# Nanobody design against a Microbacteriaceae cupin protein

The target was a cupin domain-containing protein from Microbacteriaceae, and the sequence used may represent only one domain of it.

Target sequence: MVMVRPALRRFAVADAEIFRGQVLVSPIVGRDDVDSVLMSEVTFTSGARTVWHRHAQEQILVITKGSGIVADRTTEHTVEKGDVVVVPAGDEHWHGAPEGSTMSHLAVLLSTETTLLDEVGQ

The site combined strand residues, including Val25, Leu38–Ser40, Arg54 and Thr114–Leu117, with loop residues Asp15–Arg20, Arg31 and Ser111–Glu113. The binder was a nanobody (VHH), and both chains were numbered sequentially, without an antibody scheme.

Starting nanobody: QVQLQESGGGLVQPGGSLRLSCAASGDLSNLKSMGWYRQAPGHQRELVAVKYDDGTIKYTESVKGRFTISRDNARKMVYLQMNSLKPEDTAVYYCNALVKAPFFWQRMVREYWGQGTQVTVSS

Modelled complex:
């Protein structure tokens, strides 16, 4: 059994190809703790977002603060604190915060592959 | 950034052979795989063959024994030797590359596609 306590969580500005704008990330559960599940908390500041991407397995997003957007190729969904989004394996999506908003979510996914795609609005 | 350019497509009779080539340019230092997909009119793009950085090769069932994928790492090339061609092999063939872009424990890849080369098998 592994316990991840709040005092061990560290937020840092993410420098990753998946993100656009200022995004803060706190890894919570990683390969040092378990074999197959990853969990992080991600905060999108005003206008920040991901590129389009897909996962080889399902991803769960749990909105913990603020409001934002989770979109597939057909629909942009507004999301708020308490919402749970299940992104099916292979579904192309992006998520973020519109201008003037901040949004935080937990991201839970299997430690499988993520494929980065095109820019949002391109 | 990676750019892919296919060549070697064309018209061929059933039972004939073609060799497709794909030239890659750009940063391939973190290459995970290169391979070939095809798309016939009215169909979804499907895997044909892929070669991974660990040497593993996968083929779709309908081409096993007829098609051979190979790579020349020095020339940044991937090839598809297509033998015993059938009319159902008629499609646009696309070169594909996956390049690793890891973040923390997450395995991320960037996907790249060529413009495609037409292969037509007709009597």
């Amino acid at each position: 059994m592994v316990m991840v306590r709040p005092a061990l969580r560290r937020f840092a500005v993410a420098d990753a190809e998946i993100f656009r704008g200022q995004v803060l990330v706190s890894p919570i559960v990683g390969r040092d703790d378990v074999d197959s599940v990853l969990m992080s908390e991600v905060t999108f500041t005003s206008g920040a977002r991901t590129v389009w991407h897909r996962h080889a397995q399902e991803q769960i997003l749990v909105i913990t603060k603020g409001s934002g957007i989770v979109a597939d190729r057909t629909t942009e969904h507004t999301v708020e604190k308490g919402d749970v989004v299940v992104v099916p394996a292979g579904d192309e999506h992006w998520h973020g915060a519109p201008e003037g908003s901040t949004m935080s979510h937990l991201a839970v996914l299997l430690s499988t592959e993520t494929t980065l795609l095109d820019e949002v609005g391109q | 950034q990676v750019q892919l350019q296919e060549s070697g497509g064309g018209l061929v009779q059933p039972g004939g052979s073609l060799r497709l080539s794909c030239a890659a340019s750009g940063d391939l230092s973190n290459l995970k795989s290169m391979g070939w997909y095809r798309q016939a009119p009215g169909h979804q793009r499907e895997l044909v063959a892929v070669k991974y950085d660990d040497g593993t090769i996968k083929y779709t069932e309908s081409v096993k024994g007829r098609f051979t994928i190979s790579r020349d790492n020095a020339r940044k090339m991937v090839y598809l030797q297509m033998n015993s061609l059938k009319p159902e092999d008629t499609a646009v063939y696309y070169c594909n590359a996956l390049v690793k872009a890891p973040f923390f424990w997450q395995r991320m890849v960037r996907e790249y596609w060529g413009q495609g080369t037409q292969v037509t098998v007709s009597s």

Its CDR3 made most of the initial contacts, with nanobody residues 107–109 pairing backbone to backbone with the target strand at Thr114 and Leu116. Every structure and binding effect here was computed, and none was measured. Each trial mutated the nanobody reference, the best design so far, beginning with this sequence.

## Trial 1: Trp105Tyr, Arg107Gly

With Trp105Tyr and Arg107Gly in CDR3, computed binding went down. Trp105 had rested against target Gly30–Asp32 and Leu38, while Arg107 hydrogen-bonded to the target backbone at Ser111 and Thr114. The variant could not be placed reliably. A smaller ring or glycine's flexibility may have loosened the loop.

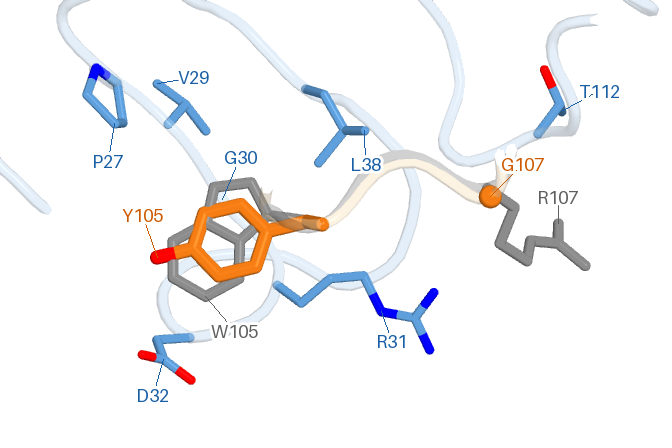
Trp105Tyr and Arg107Gly near target Arg31, Leu38 and Thr112, with old side chains gray, new ones orange and target residues blue. Dashes in these pictures mark polar contacts in a single prediction; the text counts only contacts that most of the models share.

## Trial 2: Lys100Ile, Phe104Tyr, Trp105Phe, Gln106Asp

Predicted affinity decreased with Lys100Ile, Phe104Tyr, Trp105Phe and Gln106Asp. Lys100 had lacked a steady contact and Gln106 only grazed the target, but Phe104 had covered target Val25 and Pro27, next to the bulky Trp105. No dependable pose emerged, leaving the cause unresolved.

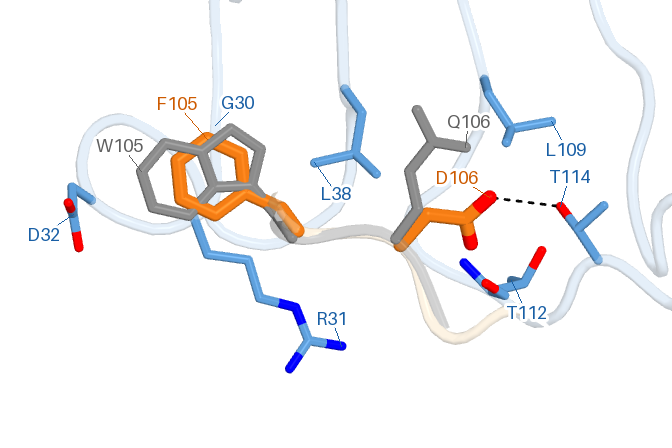
Trp105Phe and Gln106Asp with target Arg31, Leu38 and Leu109.

## Trial 3: Phe103Trp, Trp105Met

Phe103Trp and Trp105Met made the nanobody more likely to bind, by the model, and became part of the reference. Trp103 kept target Ala16 and Phe19, exchanging Ala14 for Val25. Met105 left the tryptophan's patch for target Pro27. Nanobody Gln106 gained a hydrogen bond to target Thr114, and nanobody Glu111 a backbone bond to target Leu116. Flexible methionine may have let the loop settle along the strand, though neither mutation was tested alone.

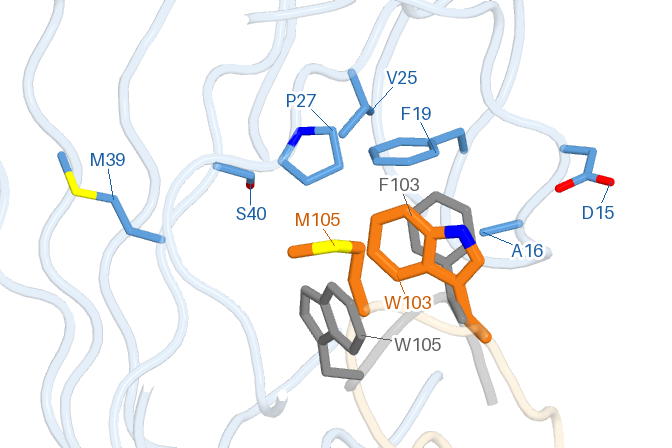
Phe103Trp and Trp105Met with target Phe19, Val25 and Pro27.

## Trial 4: Ala101Ile, Arg107Tyr

Computed binding went down sharply with Ala101Ile and Arg107Tyr. Ala101 had touched target Glu17, and Arg107 had lain against target Glu113 while bonding to the Ser111 backbone. Both replacements added hydrophobic bulk, but without a trustworthy pose the contacts offered no explanation.

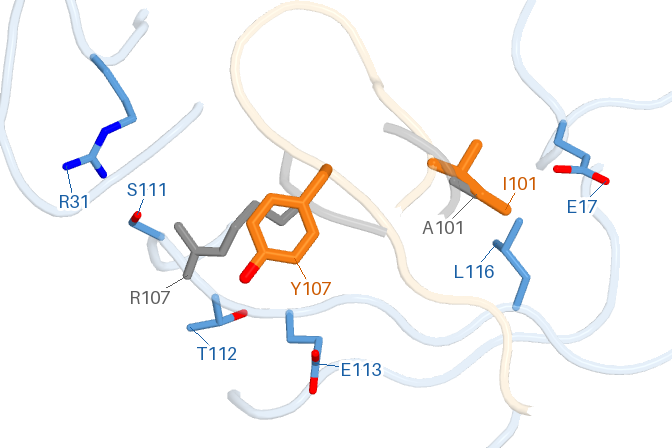
Ala101Ile and Arg107Tyr with target Glu17, Ser111 and Glu113.

## Trial 5: Phe104Tyr, Gln106Thr

Phe104Tyr with Gln106Thr left predicted affinity essentially unchanged, and the reference stayed. Tyr104 met target Pro27 as phenylalanine had. The shorter Thr106 hydrogen-bonded to the target Thr112 backbone in place of Thr114, apparently an even trade.

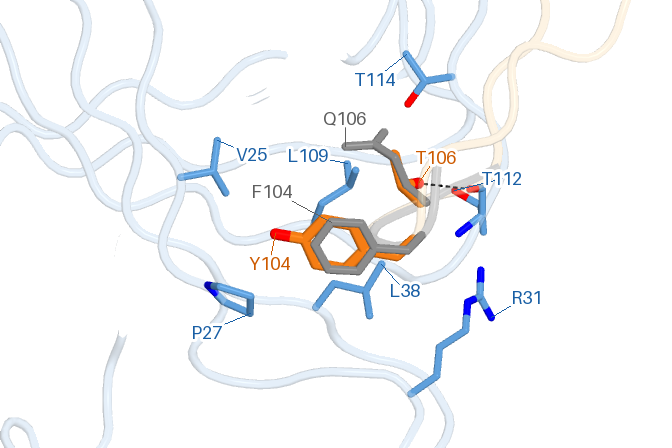
Phe104Tyr and Gln106Thr with target Pro27, Thr112 and Thr114.

## Trial 6: Lys32Pro, Gln106Gly, Arg107Leu, Val109Ile

Carrying Lys32Pro, Gln106Gly, Arg107Leu and Val109Ile, the nanobody was far less likely to bind, by the model. Lys32 in CDR1 had formed a salt bridge with target Glu113, and Val109 had paired with the target strand. The pose became uncertain. Removing the polar side chains at 32, 106 and 107 together plausibly cost too much anchoring.

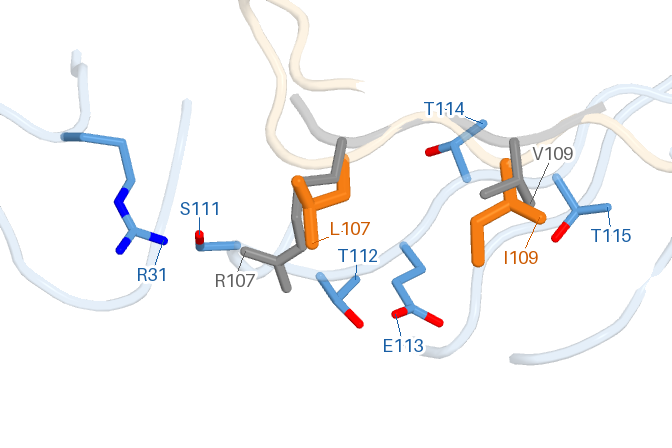
Arg107Leu and Val109Ile with target Ser111–Thr115.

## Trial 7: Arg107Gln, Met108Ile

Arg107Gln and Met108Ile brought a large decrease in predicted affinity. Met108 had nestled among target Ile18, Thr114 and Leu116. Isoleucine branches close to the backbone and may have fitted there poorly, but no reliable pose was found, and losing Arg107 could also have mattered.

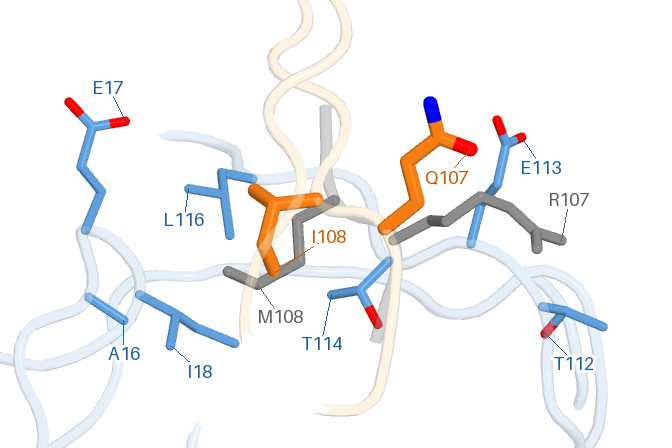
Arg107Gln and Met108Ile with target Ile18, Thr114 and Leu116.

## Trial 8: Asn30Arg, Ala101Val, Trp103Gly

Computed binding went up with Asn30Arg, Ala101Val and Trp103Gly, giving a new reference. CDR1 position 30 had no steady contact before or after. Val101 kept target Glu17 and added Leu116. Gly103 only brushed target Ala16, but nanobody Phe104 took over the tryptophan's partners, Phe19 and Val25. Nanobody Pro102 also gained a backbone bond to target Glu17. One aromatic ring seemed enough for this hydrophobic patch.

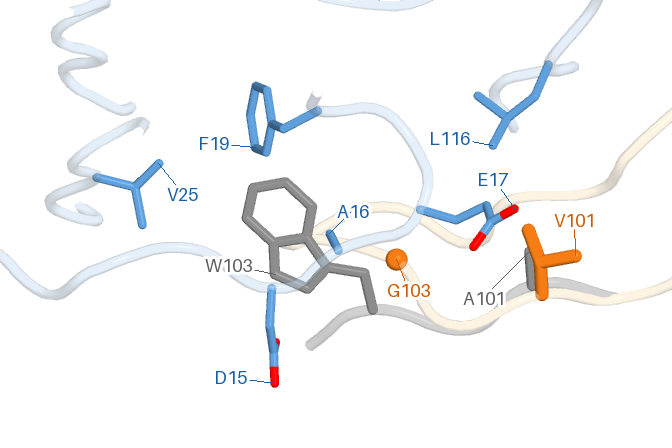
Ala101Val and Trp103Gly with target Glu17, Phe19, Val25 and Leu116.

## Trial 9: Val101Leu, Pro102Ser, Phe104Tyr

Val101Leu, Pro102Ser and Phe104Tyr decreased predicted affinity. Leu101 kept valine's partners, but Ser102 lost the backbone bond to target Glu17, and Tyr104 gave up target Pro27 and Ser40. Nanobody Glu111 also lost its bond to target Leu116. Without proline's rigidity, the loop may have been held less well.

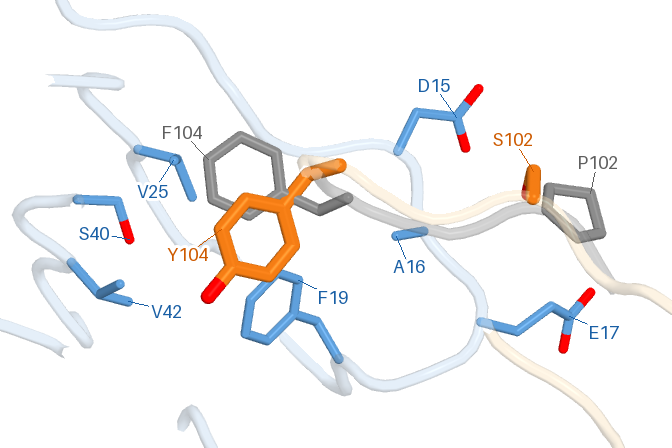
Pro102Ser and Phe104Tyr with target Glu17, Phe19 and Val25.

## Trial 10: Val101Ile, Phe104Met, Gln106Asp

The model rated the nanobody less likely to bind with Val101Ile, Phe104Met and Gln106Asp. Ile101 and Asp106 preserved their predecessors' contacts. Met104 still reached target Phe19 and Val25 but shifted from Pro27 and Ser40 toward Ala14 and Ala16, and the backbone bond to target Glu17 disappeared. A flat ring may suit this patch better than a flexible chain.

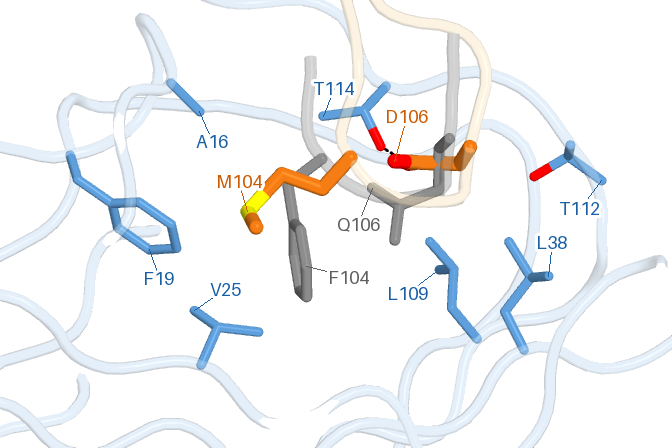
Phe104Met and Gln106Asp with target Phe19, Val25 and Thr114.

## Trial 11: Leu31Val, Phe104Tyr

Computed binding held about level with Leu31Val and Phe104Tyr, which were not kept. Nanobody position 31 made no steady contact in either form. Tyr104 retained target Val25 but lost Phe19, Pro27 and Ser40, so the contacts suggested a cost that the outcome did not show.

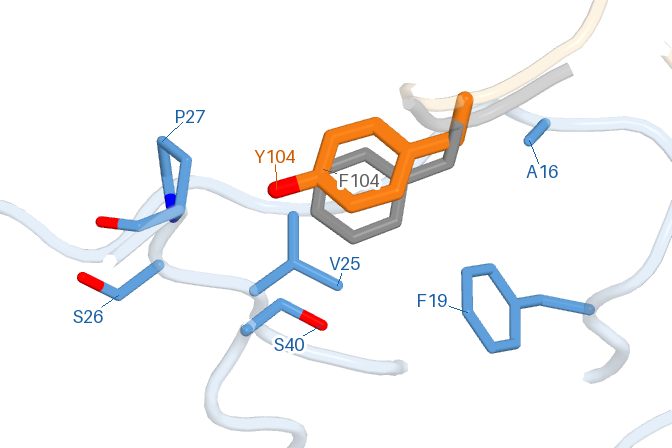
Phe104Tyr with target Phe19, Val25, Pro27 and Ser40.

## Trial 12: Gln106Thr

Gln106Thr alone increased predicted affinity and was carried forward. Threonine kept the hydrogen bond to target Thr114 and the contact with Leu109, and added Thr112. Nanobody Met105 now reached target Ala107 and Leu109, although the Glu17 backbone bond was lost. A compact polar side chain probably allowed a closer fit. Trial 5 had shown no such gain, but it included Tyr104 and used an earlier reference.

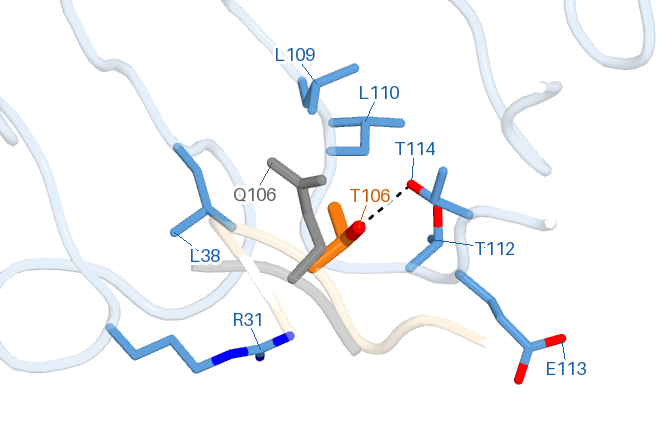
Gln106Thr with target Leu109, Thr112 and Thr114.

## Trial 13: Leu31Ile, Pro102Arg, Gly103Met, Arg107Pro

With Leu31Ile, Pro102Arg, Gly103Met and Arg107Pro, computed binding went up, and the variant became the reference. Ile31 made no steady contact, and Met103 only skimmed target Arg31. Unlike the preceding proline, Arg102 engaged target Asp15, through a salt bridge and a hydrogen bond to its backbone. Pro107 lost the backbone bond to target Thr112 but kept the one to Thr114, and removed a positive charge near target Arg31. Better charge matching and a stiffer loop were both plausible contributors.

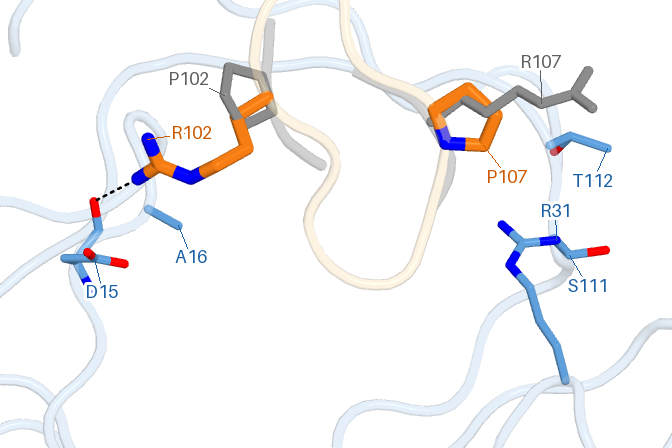
Pro102Arg and Arg107Pro with target Asp15, Arg31 and Thr112.

## Trial 14: Arg102His, Met108Gln

Predicted affinity decreased after Arg102His and Met108Gln. Histidine, shorter and mostly neutral, lost the hold on target Asp15. Polar Gln108 kept target Thr114 but no longer met the hydrophobic Ile18 and Leu116. Either loss could have explained the result.

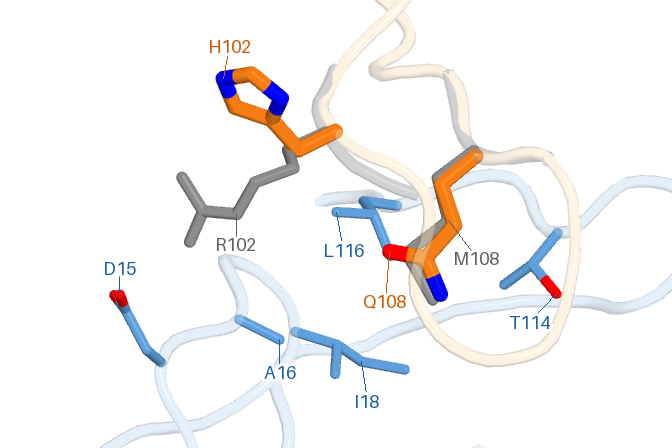
Arg102His and Met108Gln with target Asp15, Ile18 and Leu116.

## Trial 15: Ile31Val, Met103Gly, Phe104Tyr, Pro107Glu

Ile31Val, Met103Gly, Phe104Tyr and Pro107Glu made binding less likely, by the model. Positions 31 and 103 remained peripheral, and Tyr104 exchanged target Ala16 for Ser40. Glu107 kept the backbone bond to target Thr114 but put a negative charge beside Glu113, a possible source of repulsion. Nanobody Glu111 also lost its bond to target Leu116.

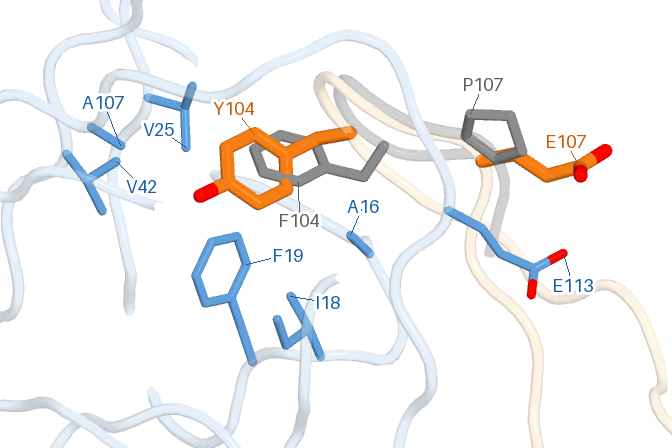
Phe104Tyr and Pro107Glu with target Phe19, Val25 and Glu113.

## Trial 16: Val101Pro, Glu111Lys

Computed binding went down steeply with Val101Pro and Glu111Lys. Val101 had touched target Glu17, while Glu111 had formed a salt bridge with target Arg54. No credible pose was obtained. Lysine would be expected to repel Arg54, and proline may also have distorted the loop.

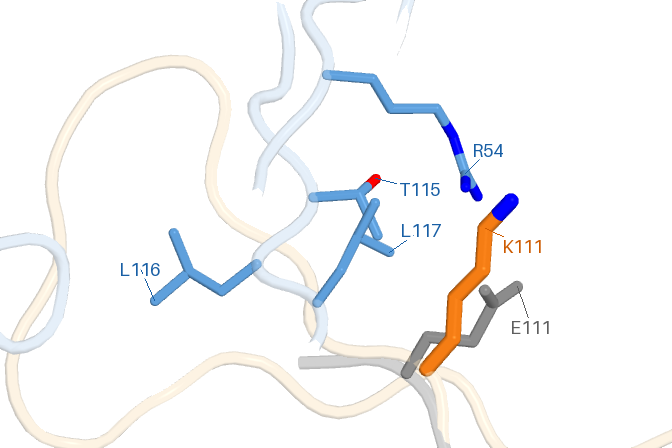
Glu111Lys laid onto the reference pose, with target Arg54 and Thr115–Leu117.

## The final design

The best design came from trial 13. It differed from the start by Asn30Arg, Leu31Ile, Ala101Val, Pro102Arg, Phe103Met, Trp105Met, Gln106Thr and Arg107Pro. Its predicted affinity was far higher, although the modelled interface was only moderately confident.

Final nanobody: QVQLQESGGGLVQPGGSLRLSCAASGDLSRIKSMGWYRQAPGHQRELVAVKYDDGTIKYTESVKGRFTISRDNARKMVYLQMNSLKPEDTAVYYCNALVKVRMFMTPMVREYWGQGTQVTVSS

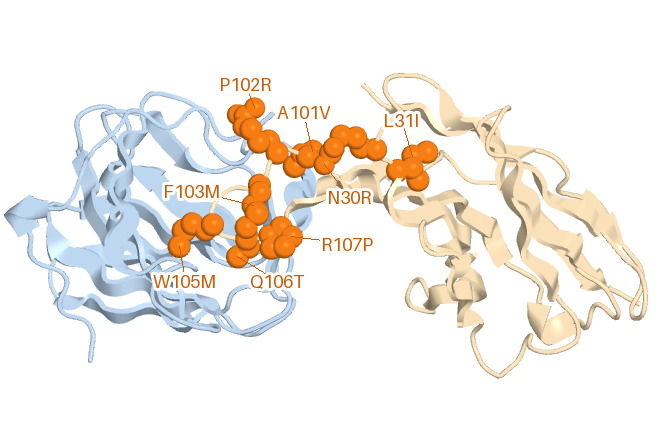
The final complex, with the target pale blue, the nanobody pale orange and side chains differing from the start as orange spheres.

## What the predictions favored

The predictions favored a CDR3 whose residues 107, 109 and 111 paired with the target backbone at Thr114 and Leu116. Hydrophobic side chains supported it: Phe104 on target Ala16, Phe19 and Val25, Met105 on Leu38–Ser40 and Leu109, and Met108 on Ile18 and Leu116. Position 106 suited a small polar threonine bonded to target Thr114, the only benefit isolated by a single mutation. Position 107 accepted proline, and 103 needed no ring.

Complementary charges ringed this core, with nanobody Lys32 facing target Glu113, Arg102 facing Asp15, Arg110 facing Glu17 and Glu111 facing Arg54.

The predictions argued against removing or reversing these charges, putting an acid at 106 or 107, or replacing Met108 with isoleucine or glutamine, though all such evidence came from combined mutations. Tyrosine at 104 was sometimes tolerated but never accompanied a gain.